# Minibinder mutations against a bacterial DUF1579 domain-containing protein

Target, a bacterial DUF1579 domain-containing protein: MIPGRPPAGRLLPVLLLAAWLIPSGPAAAGGQRPAPKLRTLVHDQPALDRLMGKHLLSLQWISWRRFGTVEITDDRGLLVIKGEQRARRGDDYLKIDGIILEVGKRFFRFEGTIVTRVSYINEGKPCRRRGRFVFRITGKRKYWRLKQRDNPCDVAADYVDIYFARPR

Starting binder: MTEEQKKLIKEMQKLMDELDDKGIAPGEVFDPKDEDILGPKTGEEVVKNMKKAIKKMKKKLKE

Modelled complex:
């Protein structure tokens, strides 16, 4: 029934192809950008409303109290996600960047990259993940948690949390 | 990563899952001054800090 995945994960929704410049006609529409061909599939509007905008972000190996920030924005029907947490001391960080493919009542599906660097994991080297991920709310928790918790670079689980709570 | 560190990480992860199952947020386990326990450290200090974190998680689970 579901024939397949989006095309090979090569989603380039923000491609600015110069070939689209049209010299004549309705130039008054000025500032036109091609709409993204891919749209985020939204199953639950209240969940989308909760997801939009800025949120607190954490990786437990960095801090459970000194949060980073992630922002979800709408590029004409395609949700874009970008976020970062940095340790106050040292060089540890978490970065998230990509697009949201699907938003459900208690989850969202993301395609992009997650990069973590923690001084005692992966010998202090960045661990880069690229692909599709699910963030899910479990029970009465007030955050989406990355479901793919196993770190592919070392013997650790990464709890990447996007909180309902927003930065000030 | 040493074998002791790997063992402690797995124990921490198990306790984190138990806290999750009880609906206890990570921030409910540690107070502001505990943040440095999990911060970027190396060597024996990391092991000591992991053991302290485990102790606090176990204490929270008993409440």
């Amino acid at each position: 029934m579901i024939p397949g995945r989006p095309p090979a994960g090569r989603l380039l929704p923000v491609l600015l192809l110069a070939a689209w410049l049209i010299p004549s006609g309705p130039a008054a529409a000025g500032g036109q950008r091609p709409a993204p061909k891919l749209r985020t599939l939204v199953h639950d509007q209240p969940a989308l409303d909760r997801l939009m905008g800025k949120h607190l972000l954490s990786l437990q190996w960095i801090s459970w109290r000194r949060f980073g920030t992630v922002e979800i924005t709408d590029d004409r029907g395609l949700l874009v996600i970008k976020g970062e947490q940095r340790a106050r001391r040292g060089d540890d960080y978490l970065k998230i960047d990509g697009i949201i493919l699907e938003v459900g009542k208690r989850f969202f599906r993301f395609e992009g990259t997650i990069v973590t660097r923690v001084s005692y994991i992966n010998e202090g080297k960045p661990c880069r993940r690229r692909g599709r991920f699910v963030f899910r709310i479990t029970g009465k928790r007030k955050y989406w948690r990355l479901k793919q918790r196993d770190n592919p670079c070392d013997v650790a689980a990464d709890y990447v949390d996007i909180y309902f709570a927003r930065p000030r | 990563m040493t074998e002791e560190q790997k063992k402690l990480i797995k124990e921490m992860q198990k306790l984190m899952d138990e806290l999750d199952d009880k609906g206890i947020a990570p921030g409910e386990v540690f107070d502001p001054k505990d943040e440095d326990i999990l911060g970027p450290k190396t060597g024996e200090e990391v092991v000591k800090n992991m053991k302290k974190a485990i102790k606090k998680m176990k204490k929270k689970l008993k409440e």

All structures and binding outcomes here were predicted from modeled interfaces, not measured.

## Helix 1 and the central loop

In step 1, the M12W+D36W+L38V variant was predicted to bind worse than the parent sequence, meaning the best design so far, here the starting binder. Binder M12, in helix 1, had rested against target W61, while loop residues D36 and L38 only grazed the target. The variant could not be placed reliably, so contacts could not explain the loss, and it was dropped.

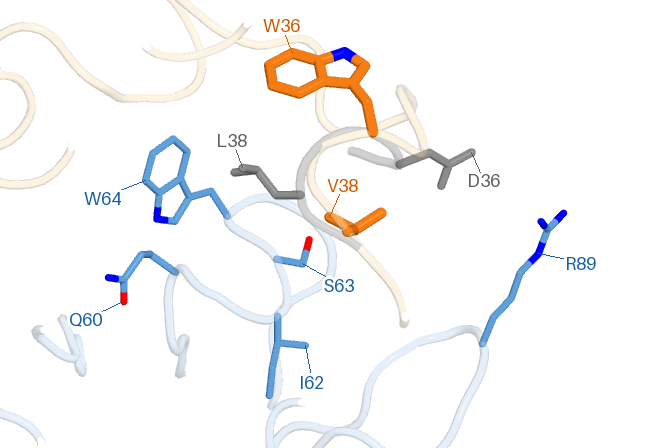
L38V and D36W near target Q60, W64 and R89, with old side chains gray, new ones orange and target residues blue. These views use one predicted model apiece and draw its polar contacts as dashes; the discussion ignores those that don't recur across predictions.

In step 2, the model suggested that D20S+D31E+V47L left affinity about where it was. In helix 1, serine gave up the salt bridges of binder D20 to target R141 and R145 but hydrogen-bonded to Y143 and R145, which may have compensated. Binder positions 31 and 47 made little or no contact either way. The parent sequence stayed.

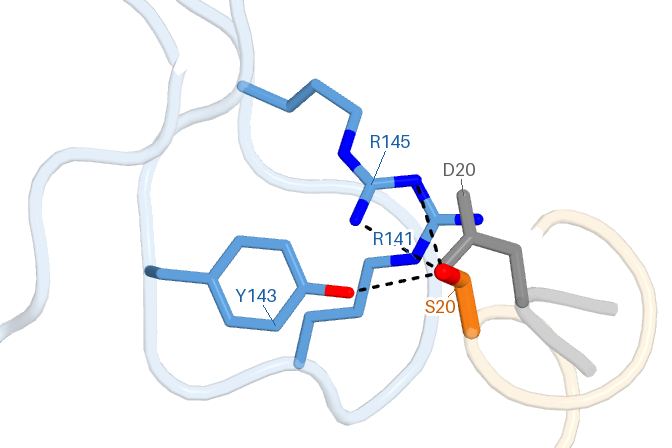
D20S beside target R141, Y143 and R145.

Step 3 modified the binder through M16Q+P32E+K41Y, and its predicted affinity rose sharply. In helix 1, Q16 kept methionine's contacts with target Q60 and Y159 but not W61 and W64. In the loop, E32 only brushed target R65, as proline had, while Y41 gained a backbone hydrogen bond to target S119. Adding an acid and removing a lysine plausibly suited the arginine-rich surface, though no single mutation could be credited. This variant became the parent sequence.

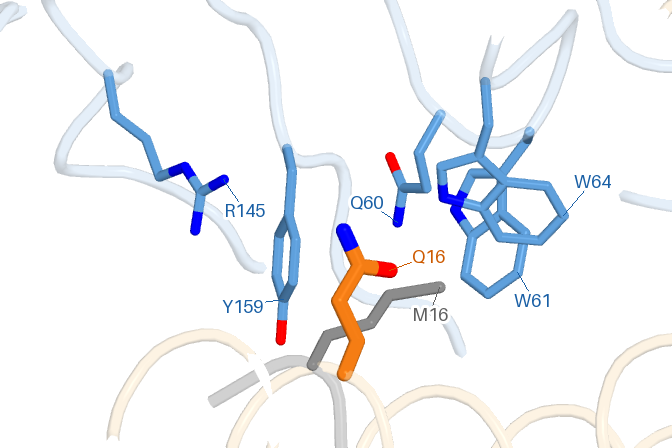
M16Q among target Q60, W61, W64 and Y159.

## The loop facing the target's arginines and aromatic rings

The computed verdict on E35L+L38M+Y41R, step 4, was greatly reduced binding. Leucine lost the salt bridges from binder E35 to target R66 and R88, and M38 only skimmed target W61, W64 and Y120, where L38 had nestled. Binder R41 also brought a positive charge close to target R89. Any of these could have hurt, and none was kept.

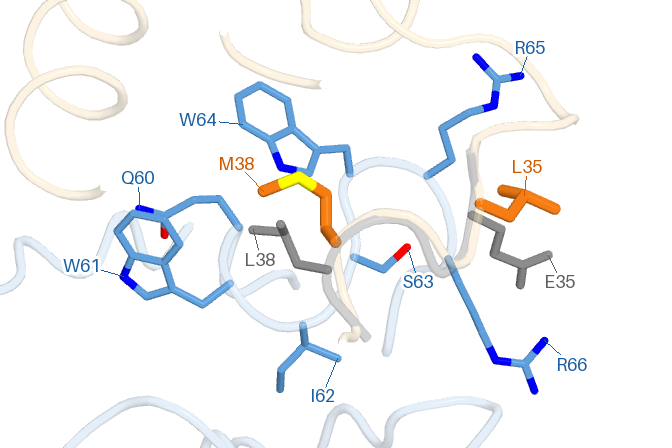
E35L and L38M near target W61, S63, W64, R65 and R66.

Carrying D34N in step 5, the binder was expected to attach far less firmly. Neither side chain contacted the target consistently, although binder E35 lost its salt bridge to target R88. The charge of D34 may have attracted the arginines from a distance or helped shape the loop. Aspartate was retained.

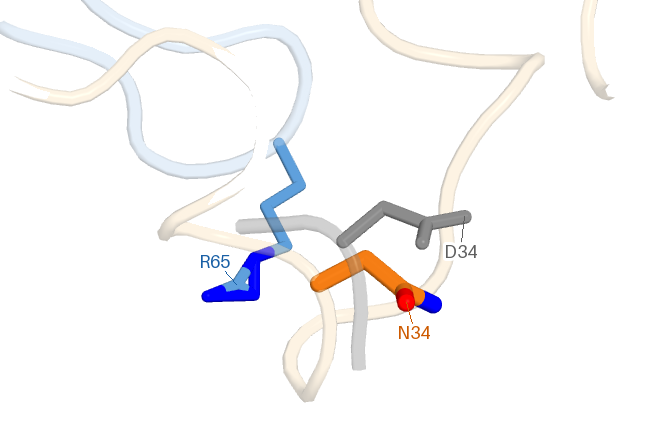
D34N with target R65.

In step 6, the L38K variant was modeled as a far worse binder than the parent sequence. Leucine had lain against target W61, W64 and Y120, whereas lysine merely grazed R89, and binder E35 and D36 lost contacts too. A charged side chain seemed a poor substitute on this aromatic patch, and L38 stayed.

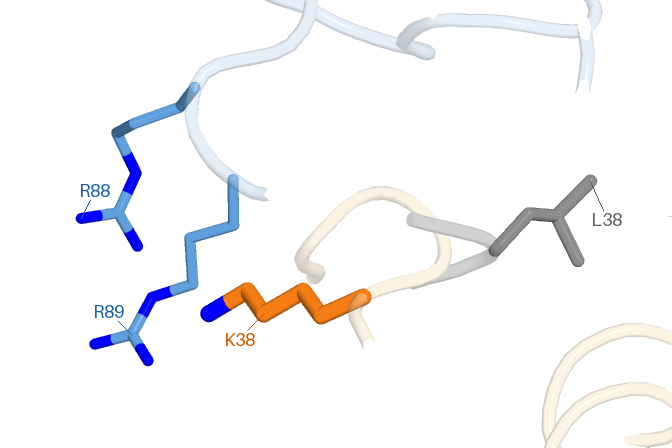
L38K near target R88 and R89, with the old binder laid onto the new pose.

## Across the helices and loop

For step 7, the model put the affinity of Q13L+P40W+Y41W far lower than before. Binder Q13 had hydrogen-bonded to the backbone of target A157, which a leucine side chain cannot do, and binder P40 had sat against target R89 and G90. With no dependable placement of the variant, the cause remained open, and it was discarded.

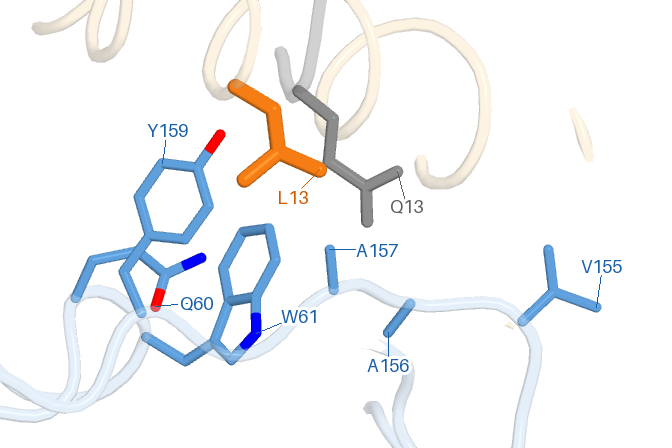
Q13L near target W61, A156, A157 and Y159.

Step 8 introduced A25V+F30L+D36L, and predicted affinity fell steeply. Binder position 25 stayed off the interface, and L30 preserved phenylalanine's contacts with target W64 and R65. The clearest change was at binder 36, where leucine abandoned aspartate's salt bridge to target R88 and leaned on W64. That lost charge pair was a plausible cause, and the set was rejected.

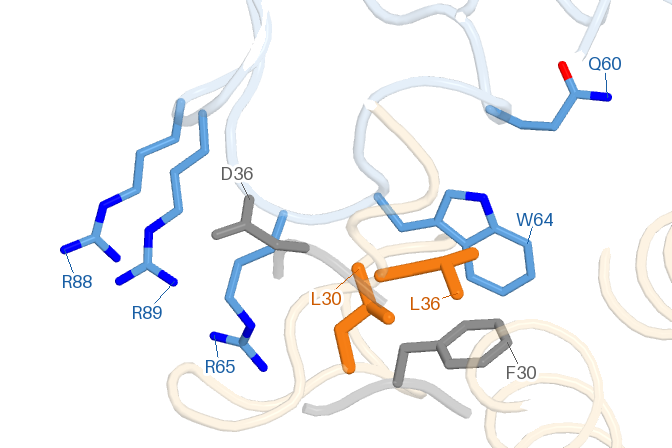
F30L and D36L near target W64, R65, R88 and R89.

For T42E+A53T+K55E in step 9, the modeled verdict was much weaker binding. Binder T42 had rested on target S119, a contact glutamate did not keep, while positions 53 and 55 in helix 2 had little or no contact before or after. Extra negative charge was apparently not helpful everywhere. The parent sequence stood.

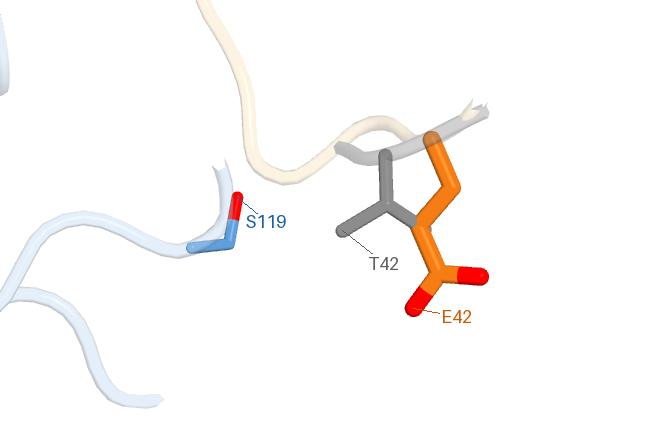
T42E beside target S119.

With D20S+L38K+P40V in step 10, the binder was predicted to hold on much less firmly. Binder S20 lost the salt bridge to target R145, and V40 sat more loosely than proline on target R89 and G90. K38 lay against target W61 and I62 but left W64 and Y120, and binder E35 lost its salt bridges. The set was dropped; judging by step 6, L38K alone could have caused the loss.

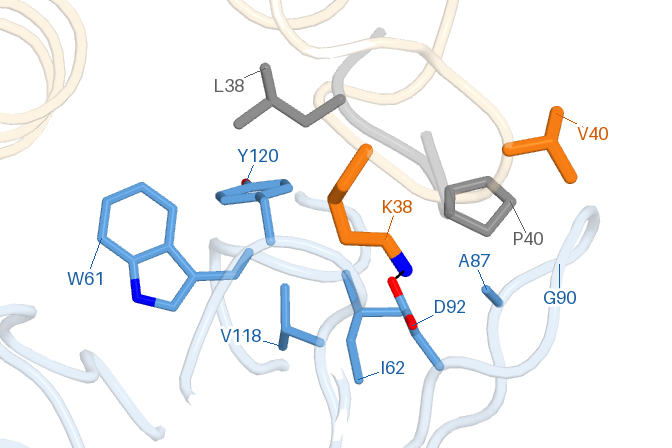
L38K and P40V near target W61, I62, G90 and Y120.

## The loop and its junctions with the helices

The T42F variant of step 11 was a far poorer predicted binder than the parent sequence. Like glutamate, phenylalanine lost threonine's contact with target S119, and binder F30 and D36 also lost some packing. This end of the loop may have needed a small side chain, and T42 stayed.

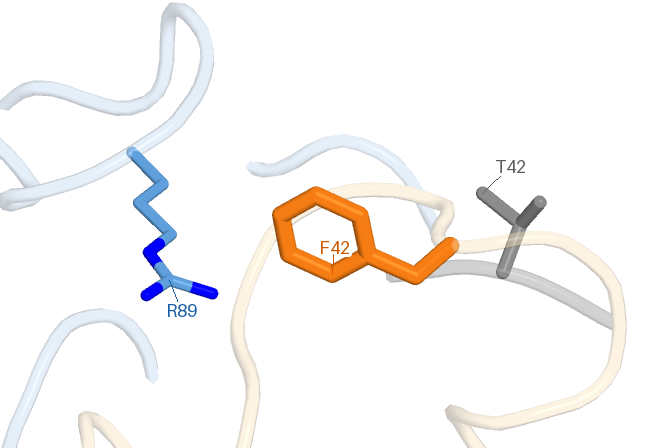
T42F near target R89, with the old binder laid onto the new pose.

In step 12, the model suggested that D31E left affinity higher than before. Both acids only brushed target R65. Elsewhere, binder Q16 gained a hydrogen bond to target W64, while E35 lost its salt bridge to target R66 and L38 its contact with target W61. These mixed changes did not clearly explain the gain. D31E, which had been part of the neutral combination in step 2, joined the parent sequence.

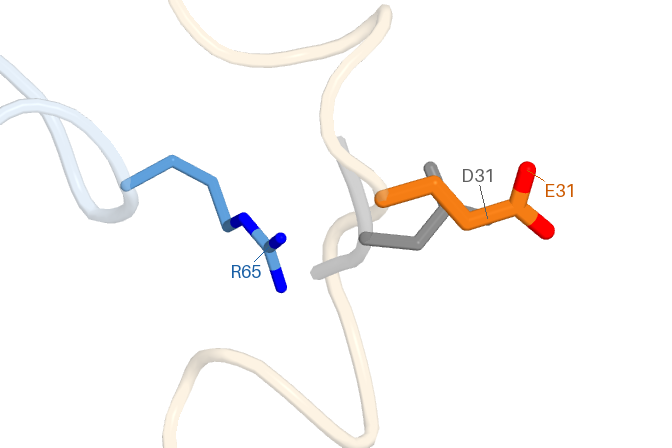
D31E beside target R65.

Step 13 altered the binder through G23S, and its computed affinity fell. Neither residue, just past helix 1, engaged the target, yet binder Q16, I37 and L38 all lost contacts with target W64. Glycine may have allowed a turn that positioned the loop, and it was kept.

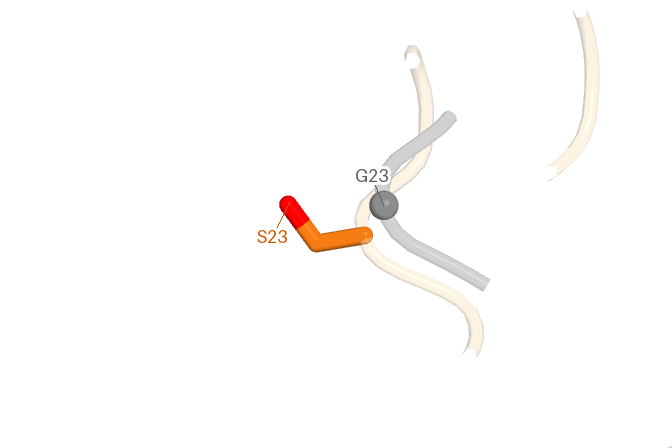
G23S, with no target residue close enough to draw.

Step 14 applied D34N to the updated parent sequence, and the predicted verdict was again greatly reduced binding. Position 34 still made no lasting contact, but binder E35 and D36 lost their packing against target R66 and R88, respectively. This again suggested an indirect role for the aspartate, which stayed.

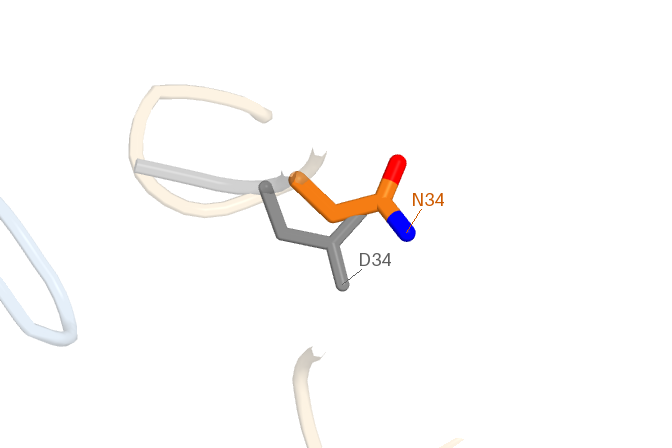
D34N, with no target residue within drawing range.

Carrying L38K in step 15, the binder was once more expected to attach far less firmly. Lysine gave up leucine's contacts with target W64 and Y120 and scarcely reached R89. A new salt bridge from binder D20 to target R141 apparently could not offset the lost hydrophobic contact, and the mutation was dropped.

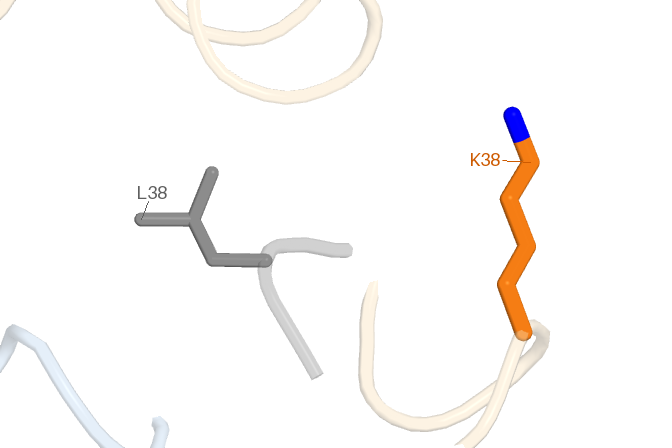
L38K, with the old binder laid onto the new pose and no target residue near enough to draw.

In step 16, the Y41K variant was computed to be a much worse binder than the parent sequence. Lysine kept the backbone hydrogen bond to target S119 but lost tyrosine's hydrogen bond to target R89, whose charge probably repelled it. Tyrosine stayed, and this isolated reversal suggested that K41Y had contributed to the gain in step 3.

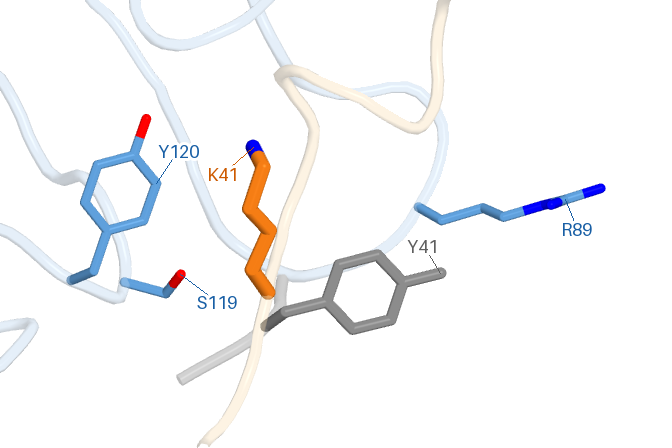
Y41K near target R89, S119 and Y120.

## The salt bridges of the loop and helix 1

The model indicated that D36L+Y41K+T42Q, step 17, left affinity far lower. Binder position 36 traded salt bridges with target R88 and R89 for contact with W64. K41 lost tyrosine's hydrogen bonds, and Q42 only skimmed target S119, where threonine had rested. The set was rejected, and because Y41K had hurt alone, the share of the other mutations was unclear.

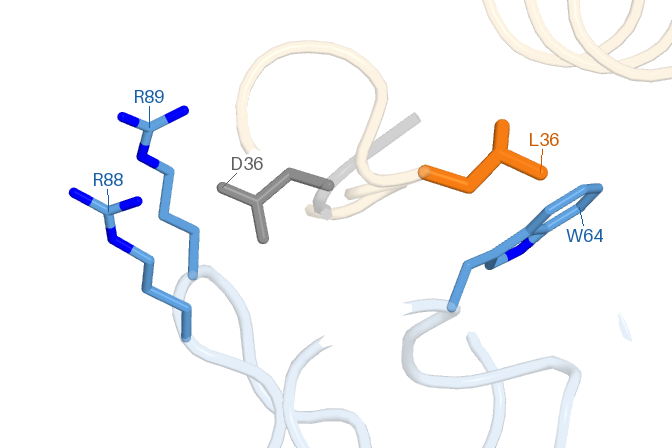
D36L near target W64, R88 and R89.

Step 18 brought in D20S+L38K+K55E, and predicted affinity dropped sharply. At binder position 20, a hydrogen bond replaced the salt bridge to target R145, while position 55 stayed clear of the interface. K38 again left target W64 and Y120, the likeliest cause given its effect alone. Nothing was carried forward.

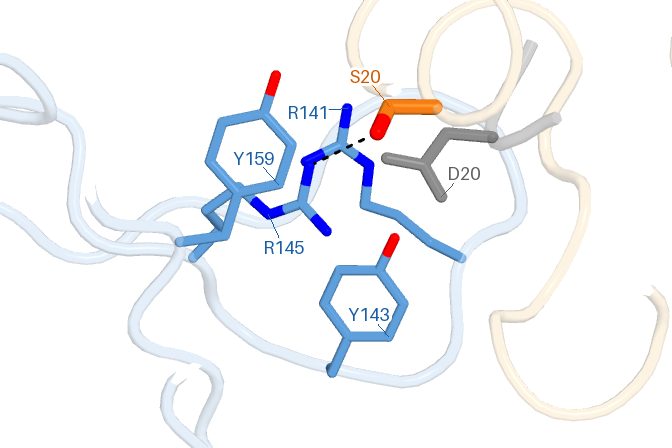
D20S among target R141, Y143, R145 and Y159.

The modeled verdict on D20S+F30L+P40V, step 19, was much reduced binding. Binder S20 made hydrogen bonds to target R141 and R145 in place of the R145 salt bridge. L30 kept its backbone hydrogen bond to target R65 but lost the ring's packing against W64 and R65. V40 added target D92 and S119 to proline's contacts, which did not rescue the set. No single cause was isolated, and the parent sequence stood.

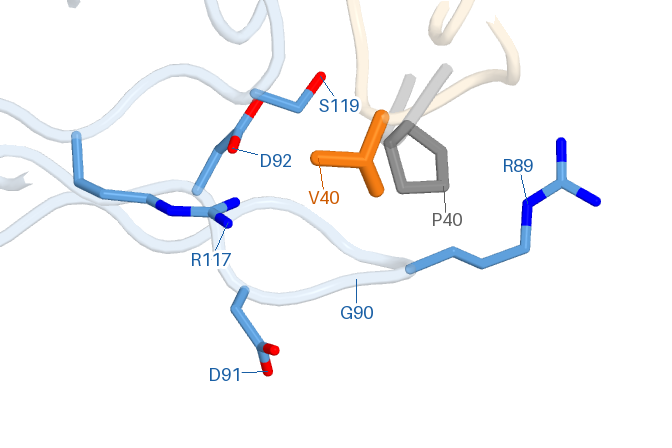
P40V near target R89, G90, D92 and S119.

## The whole interface

The best design carried M16Q+D31E+P32E+K41Y and was predicted to bind far better than the starting binder, with a confidently modeled interface.

Final binder: MTEEQKKLIKEMQKLQDELDDKGIAPGEVFEEKDEDILGPYTGEEVVKNMKKAIKKMKKKLKE

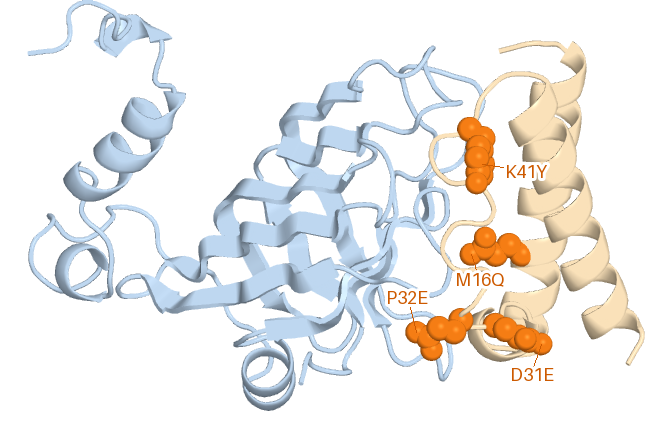
The final complex, with the target pale blue, the binder pale orange and side chains that differ from the start as orange spheres.

The predictions favored hydrophobic cover for target W61, W64 and Y120. Binder L38 was the best-tested part of it, joined by I9, M12, P26, F30, I37, V46, M50 and M57. Alongside, binder Q13 and Q16 supplied hydrogen bonds to target A157 and W64, respectively.

They also favored well-placed acids opposite the target's arginines. Binder D17, D20 and D21 paired with target R149, R145 and R141, in that order, while E35 reached target R88 and D36 reached target R88 and R89. None of these acids was mutated alone. Single mutations did support glutamate at binder position 31, aspartate at 34 and glycine at 23, despite little or no direct contact.

Near target R89 and S119, the predictions preferred tyrosine at binder position 41 and a compact threonine at 42. They argued against positive charge at 38 or 41, a bulky side chain at 42, and neutralizing the loop's acids.